# Minibinder mutations at the surface of a PDZ domain-containing protein

Target, a PDZ domain-containing protein from Blastopirellula marina (possibly a single domain of it): MTSWDLSRQVFGGMRLKDLEPQQRKDLGLSDDQLGLAVRHVGKYGDHAVAQKAGVQVGDVITSIAGIEDNVNESNLLARLANETKRGQEVEVTLLRNGKTQRTNFRLQ

Starting design, an 87-residue minibinder: SGGEEEAAAEEDEEEYRENMRQDAKDMYPLMRKLFKKGDFEEVVKIYMDFQKDMPEELRVDVSEKELKEKIKTLNADEFFKWLLSLQ

Here is the predicted structure of the unmutated complex.
Amino acid sequence: MTSWDLSRQVFGGMRLKDLEPQQRKDLGLSDDQLGLAVRHVGKYGDHAVAQKAGVQVGDVITSIAGIEDNVNESNLLARLANETKRGQEVEVTLLRNGKTQRTNFRLQ
Amino acid sequence: SGGEEEAAAEEDEEEYRENMRQDAKDMYPLMRKLFKKGDFEEVVKIYMDFQKDMPEELRVDVSEKELKEKIKTLNADEFFKWLLSLQ
């Protein structure tokens, strides 16, 4: 299964990247807090779910599906693949321009 | 230019192009579904919006007028075969 397929399954079409320690500090993230930057959001079909929910490149994900602990992108993918189901509504909390935003979308 | 900065810029550009290729893999099935439903305005809009997101040197040289003319004369299989041939 490709990373693009997992992105559709558990990230609503987002691709994320780890933040460097200094980037986390600049954003005010604690050492144990989730903080993964959105590097891409799919635009079409089943990969467009997060985009339609208003997620943008540059957002920093701080919670997804109740997961808030500091894991890297690969471990987050693995946990969500094991812990979520197709059709499940997931809540996402993110930072954008220093402000917290909340949204949700349905996993495909 | 520094090797690290140039290498990082090349990786970002390649990642951007790969993301565009993956988006295209979703885009064409969606467009075909819409074409078969008769939603031709949306087919044209989706394709033209995708071209706007591409760097100018990578854009397919086709106008909205040409797309509309082909939709009038081609069925779905013919239209998408023609569309892919433009690349």

The target site comprises helical W4 and R8, strand residues R15, R39, H40 and V41, the loop from G42 to H47, and loop residue V57. All structures and binding outcomes here are computed predictions, not measurements.

Binder helix 2 lies along this site. Its E15 forms a salt bridge with target R39, N19 rests on H40, Q22 meets W4 and R15, D23 meets K43 and Y44, and D26 hydrogen-bonds to H47. Binder M27 and L30, with I46 and F50 of helix 3, gather around target Y44, while binder D53 pairs with K43. Every mutation is in the binder, and each trial is built on and compared with the best design so far.

## Helix 3 and target K43

Trial 1 introduces A9K, E11L, D53E and E56G, and predicted binding is stronger. The longer E53 keeps the salt bridge to target K43 and now also lies against it. The pose shifts, and binder D26 gains a hydrogen bond to target W4. The other mutated positions have no lasting target contact, but their contribution cannot be separated. All four mutations are carried forward.

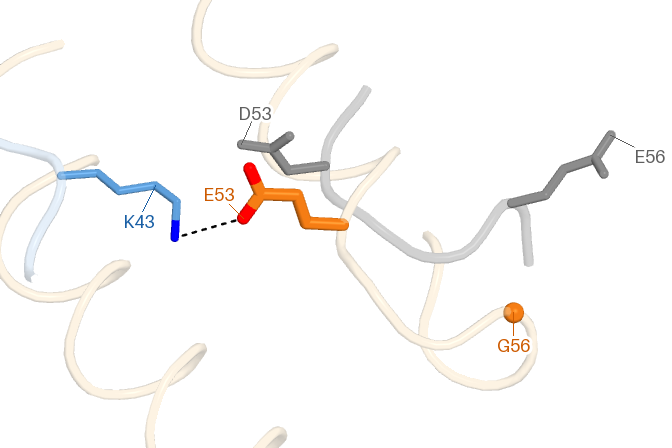
D53E and E56G with target K43; in the close-ups, old side chains are gray, new ones orange and target residues blue. These views use one predicted model apiece and draw its polar contacts as dashes; the text goes by what most predictions agree on, which may be fewer bonds.

## The polar face of helix 2

With E15R, N19Y, D26E and E53D, trial 2 is predicted to bind far worse. No reliable pose emerges, so the new contacts are unknown. Repulsion is plausible, since an arginine replaces the glutamate paired with target R39, and tyrosine may also crowd target H40.

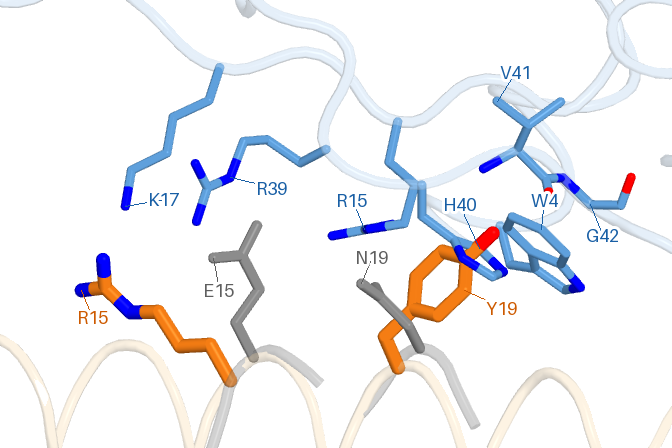
N19Y and E15R overlaid on the earlier pose, with target R15, R39 and H40.

Trial 3 combines D23E, D26E, F50H and E53Y and scores far below the best design so far. Its placement is uncertain. Lengthening the aspartates may disturb their hydrogen bonds to target H40, W4 and H47, and tyrosine cannot supply the charge that paired with K43.

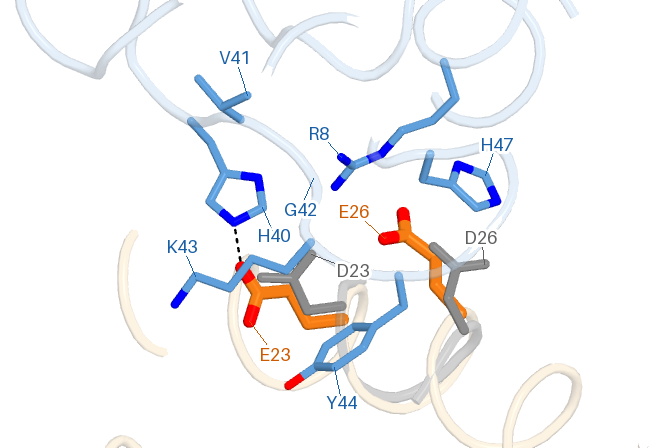
D23E and D26E with target H40, K43, Y44 and H47.

In trial 4, E15K, N19H, D26N and M27L make predicted affinity fall sharply. Again the binder cannot be placed dependably. Lysine reverses the charge facing target R39, a likely cost, although side chains that met H40, Y44 and H47 change too.

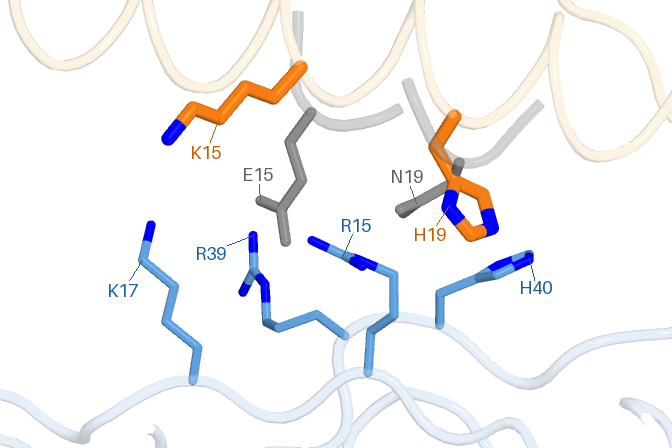
N19H and E15K superimposed on the earlier pose, with target R15, R39 and H40.

## The rim near target G45 and H47

Trial 5 makes P29E and L67V, and predicted affinity rises. E29 only grazes target H47, and position 67 in helix 4 stays clear of the target. In a shifted pose, binder Q22 reaches H40 and L30 reaches G45, while D26 loses its hydrogen bonds and D23 leaves Y44. Proline lacks the backbone NH that a helix uses, so replacing it may let helix 2 settle differently, though this is not tested alone. Both mutations are kept.

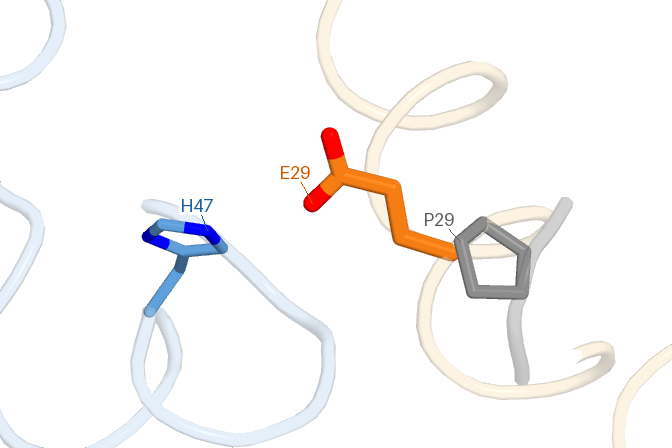
P29E beside target H47.

Trial 6 tries E6R, E15D, E29K and L30Q, and predicted binding is much weaker. D15 still pairs with target R39 but no longer with R15, suggesting that reach matters as well as charge. Q30 trades leucine's packing on Y44 and G45 for a hydrogen bond to the G45 backbone, and K29 leaves H47. As the pose moves, binder N19 loses its bond to the R39 backbone.

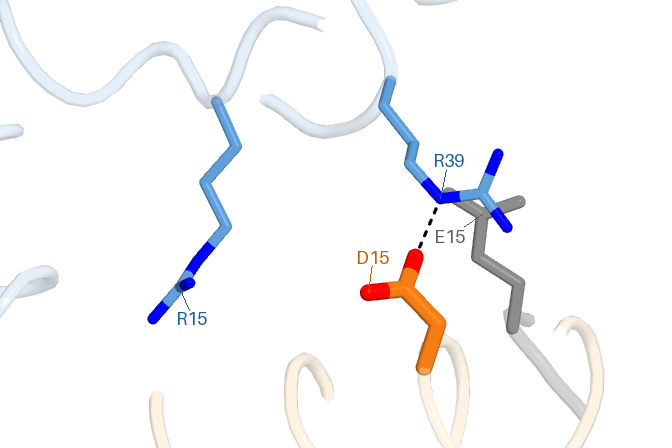
E15D with target R15 and R39.

## The middle of helix 2

L11Q, E15I, D23E and I46S leave trial 7 scoring far below the best design so far. I15 lies against target R39 but cannot form glutamate's salt bridges. Q11 gives up leucine's contacts with R39 and V57, and the small S46 no longer reaches Y44. E23 touches more of the target loop yet loses the salt bridge to K43. Those added contacts apparently do not offset the losses.

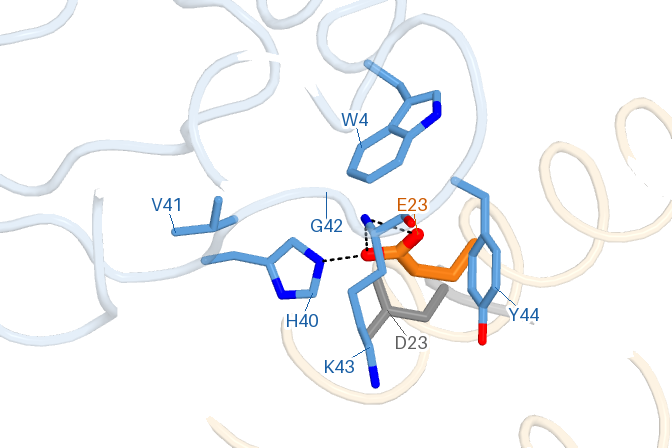
D23E with target H40, G42, K43 and Y44.

Trial 8, with E6Y, N19P, Q22M and D23N, is predicted to bind much worse and yields no trustworthy pose. Binder N19 had been hydrogen-bonding to target R15 and the R39 backbone. Proline can do neither and may bend helix 2, while D23N removes the charge facing K43.

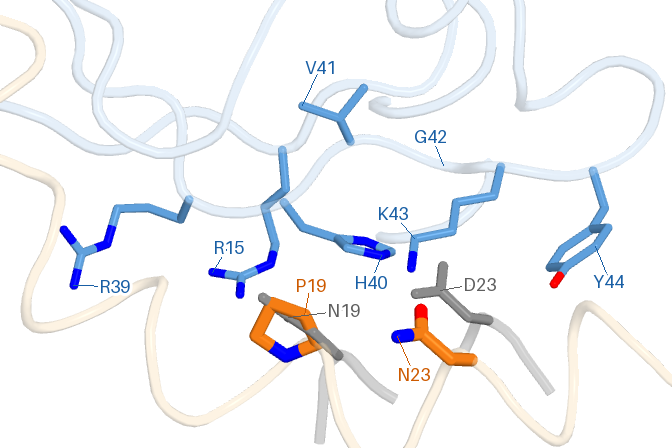
D23N and N19P laid over the earlier pose, with target R15, R39, H40 and K43.

Predicted affinity falls with A8P and Q22F in trial 9. F22 keeps target W4 but meets R15 in place of R8 and H40. The pose shifts and binder D23 separates from K43, although binder K25 and K33 gain salt bridges to target D5 and D46. The bulky ring may displace the helix, or the proline may disturb helix 1.

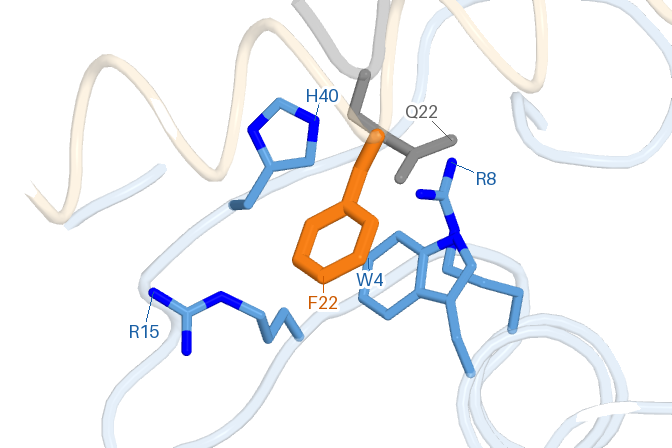
Q22F with target W4, R8, R15 and H40.

After E4H and Q22V in trial 10, predicted binding is essentially unchanged. Binder position 4 remains off the target. V22 loses target R8 but still rests on W4 and H40, suggesting that a compact nonpolar side chain can serve here. Neither mutation is kept.

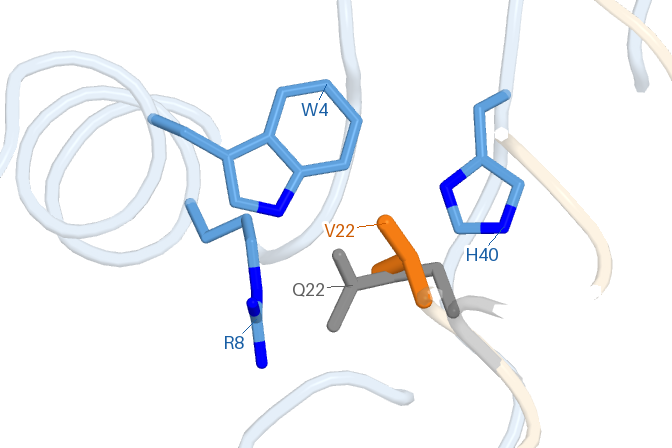
Q22V with target W4, R8 and H40.

Trial 11 brings E4R, N19Q, D23H and E53L, and predicted affinity falls steeply. With no credible pose, any explanation is tentative. Both acids paired with target K43 are removed, and glutamine may be too long for the hydrogen bonds that N19 made.

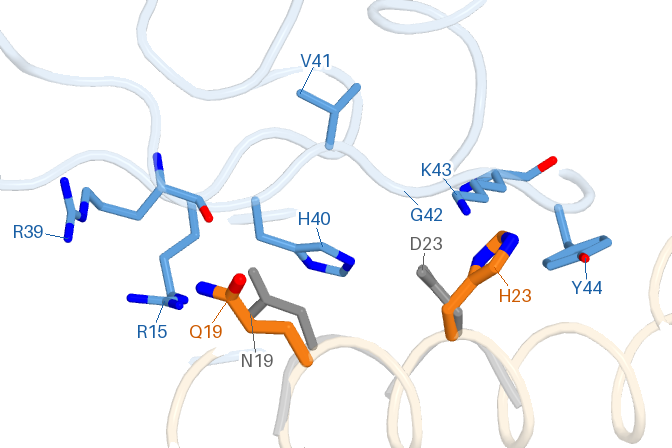
D23H and N19Q placed on the earlier pose, with target R15, R39, H40 and K43.

## Around target K43 and Y44

Trial 12 introduces E10G, I46T, D49H and M54V and scores above the best design so far. T46 maintains isoleucine's packing on target Y44, and H49 newly brushes that ring. G10, like the glutamate before it, scarcely meets R39, and position 54 stays off the target. These small contact changes do not explain the gain. All four mutations are carried forward.

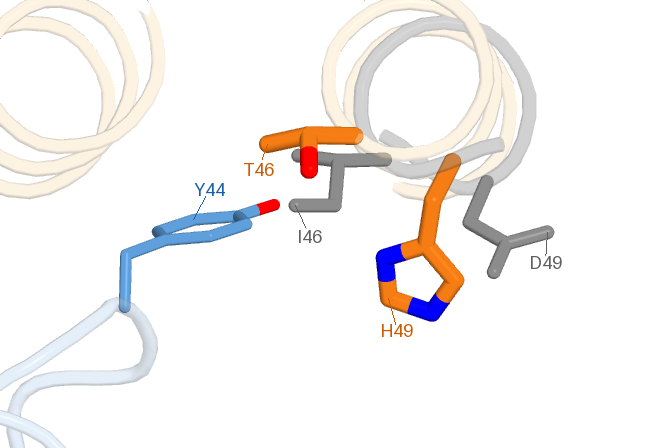
I46T and D49H beside target Y44.

With S1G and D23N, trial 13 is predicted to bind worse. N23 lies against target Y44, having lost aspartate's hydrogen bond to H40 and salt bridge to K43. Binder Q22 also leaves H40. Because position 1 makes no lasting contact, the missing charge at 23 is the likelier cause.

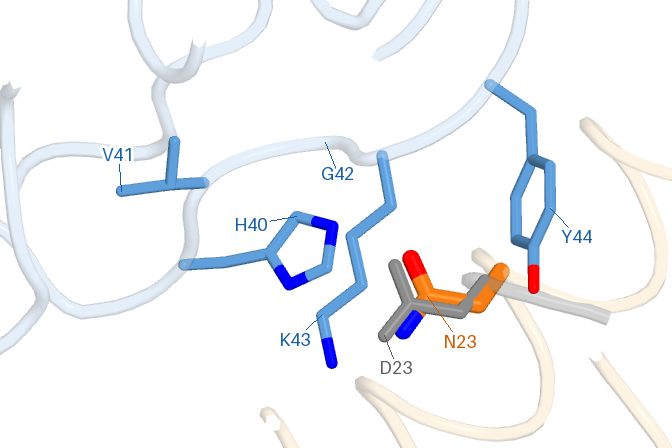
D23N with target H40, K43 and Y44.

## Near target R15 and R39

Predicted binding is far weaker in trial 14, which makes E4V, N19R, K33E and F50Y. The pose is unresolved. N19R may force a long, positive side chain against target R15 and R39, and K33E puts an acid near target D46.

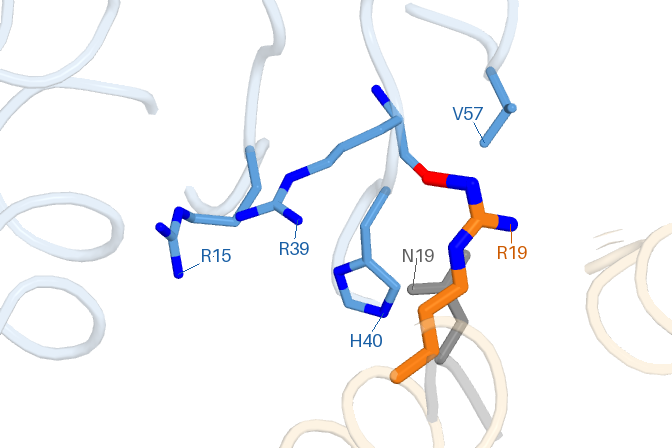
N19R with target R15, R39, H40 and V57.

Trial 15 combines L11V, E15K, N19Q and E29Q, and predicted affinity drops substantially. In a shifted pose, K15 sets its positive charge near target R39 where glutamate formed salt bridges. Q19 lies on W4 and H40 without asparagine's hydrogen bonds. The shorter V11 misses V57, and Q29 loses the hydrogen bond that E29 now makes to H47. Any of these changes could contribute.

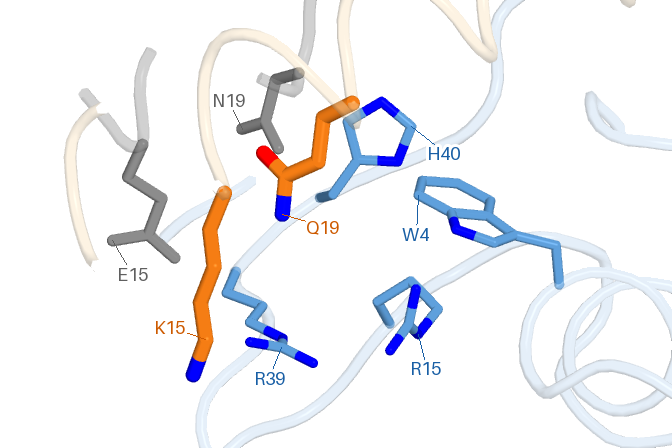
N19Q and E15K with target W4, R15, R39 and H40.

E14A and F80I put trial 16 below the best design so far. Neither position holds a target contact before or after, and binder L11 even gains one with R39, so the interface does not explain the result. An effect on the binder's own fold is possible.

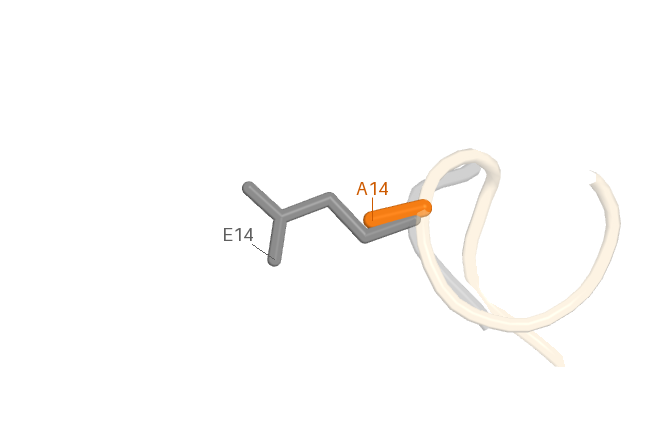
E14A, with no target residue near enough to be drawn.

Trial 17, carrying L11M, N19Q, Q22F and E29R, is predicted to bind far worse. Q19 again keeps target H40 but lacks the hydrogen bonds to R15 and R39. F22 retains only W4, M11 leaves V57 and R29 leaves H47. The pose shifts, and even the unchanged binder E15 loses its salt bridge to target R15, suggesting that these neighboring contacts depend on one another.

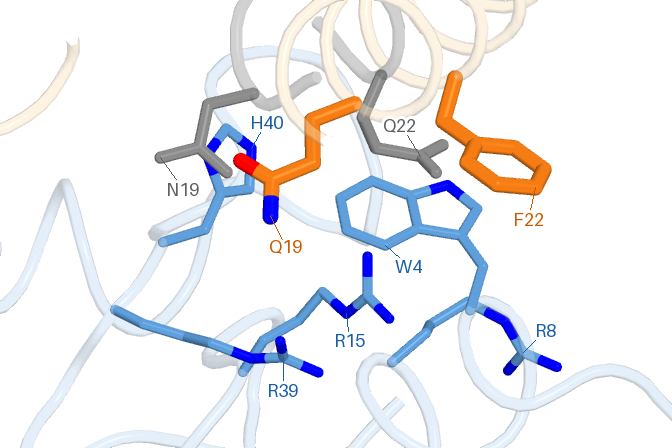
N19Q and Q22F with target W4, R15, R39 and H40.

## Along the target's G42–H47 loop

Trial 18 makes S1A, E4D, D23S and F50Y, and predicted binding is weaker. Y50 packs against target Y44 as phenylalanine did, and contacts at positions 1 and 4 are unchanged. The short, neutral S23 loses the bonds to H40 and K43, the likeliest cost. Binder Q22 and D26 also slip off H40 and Y44, respectively.

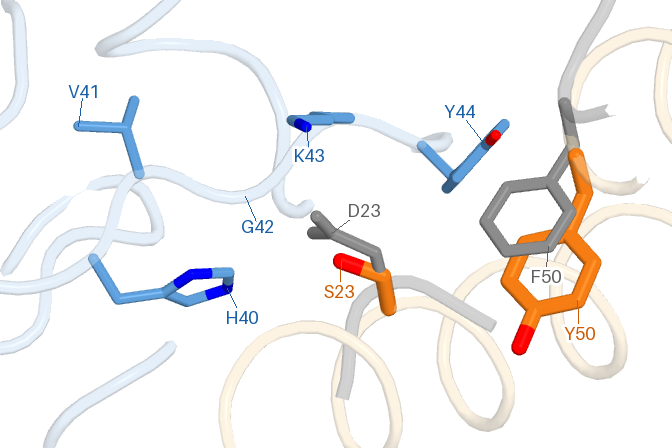
D23S and F50Y with target H40, K43 and Y44.

With E6W, A7K, E15A and D26N, trial 19 scores far below the best design so far. A15 loses both target arginines, R15 and R39. N26 hydrogen-bonds to H47 but gives up aspartate's salt bridge to R8 and its contact with Y44. K7 leaves V57, and in the shifted pose binder L11 does too, while N19 loses its hydrogen bonds. Removing two acids from this basic surface probably contributes.

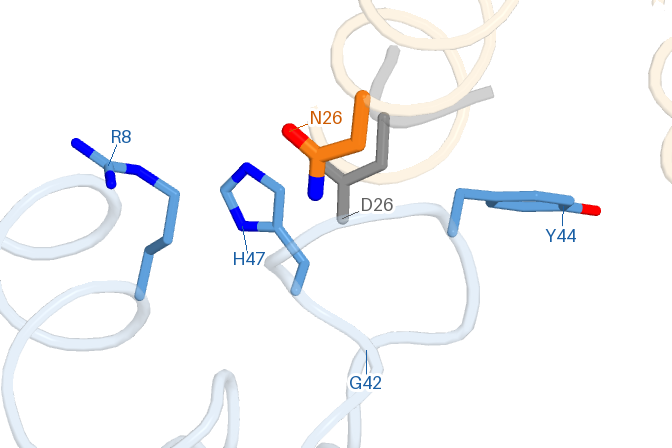
D26N with target R8, Y44 and H47.

## The complete interface

The best design overall comes from trial 12 and includes the mutations of trials 1 and 5. It is predicted to bind far better than the starting design, with a confidently modelled interface.

Final sequence: SGGEEEAAKGLDEEEYRENMRQDAKDMYELMRKLFKKGDFEEVVKTYMHFQKEVPGELRVDVSEKEVKEKIKTLNADEFFKWLLSLQ

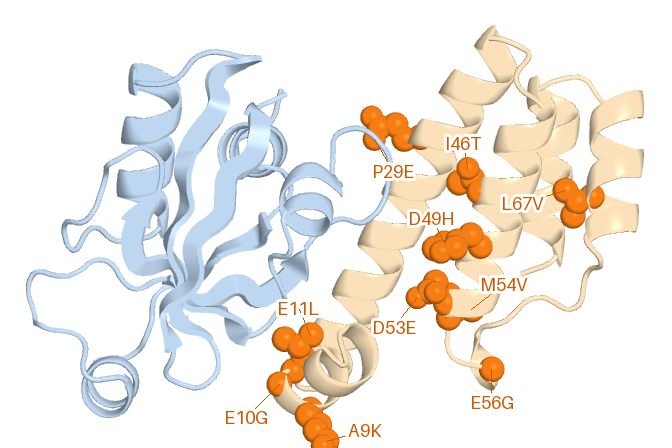
The final complex, with the target pale blue, the binder pale orange and side chains that differ from the start as orange spheres.

## What this target wants from a binder

The predictions favor a helix that presents acids to the target's basic residues: glutamate at binder position 15 for R15 and R39, aspartate at 23 for H40 and K43, and aspartate at 26 for R8. Asparagine at 19 adds hydrogen bonds to target R15 and the R39 backbone. Every variant that changes one of these positions is predicted to bind worse, even with a similar side chain, although none changes it alone.

Around this polar core, the models favor mostly nonpolar packing, with binder M27, L30, T46 and F50 on target Y44, and A7 and L11 on V57. Position 22 accepts glutamine or valine against target W4 and H40, and glutamate at 29 reaches H47.

The predictions argue against positive charge at binder positions 15 and 19, neutral or longer replacements for the aspartates at 23 and 26, a bulky ring at 22, and proline within helices 1 and 2.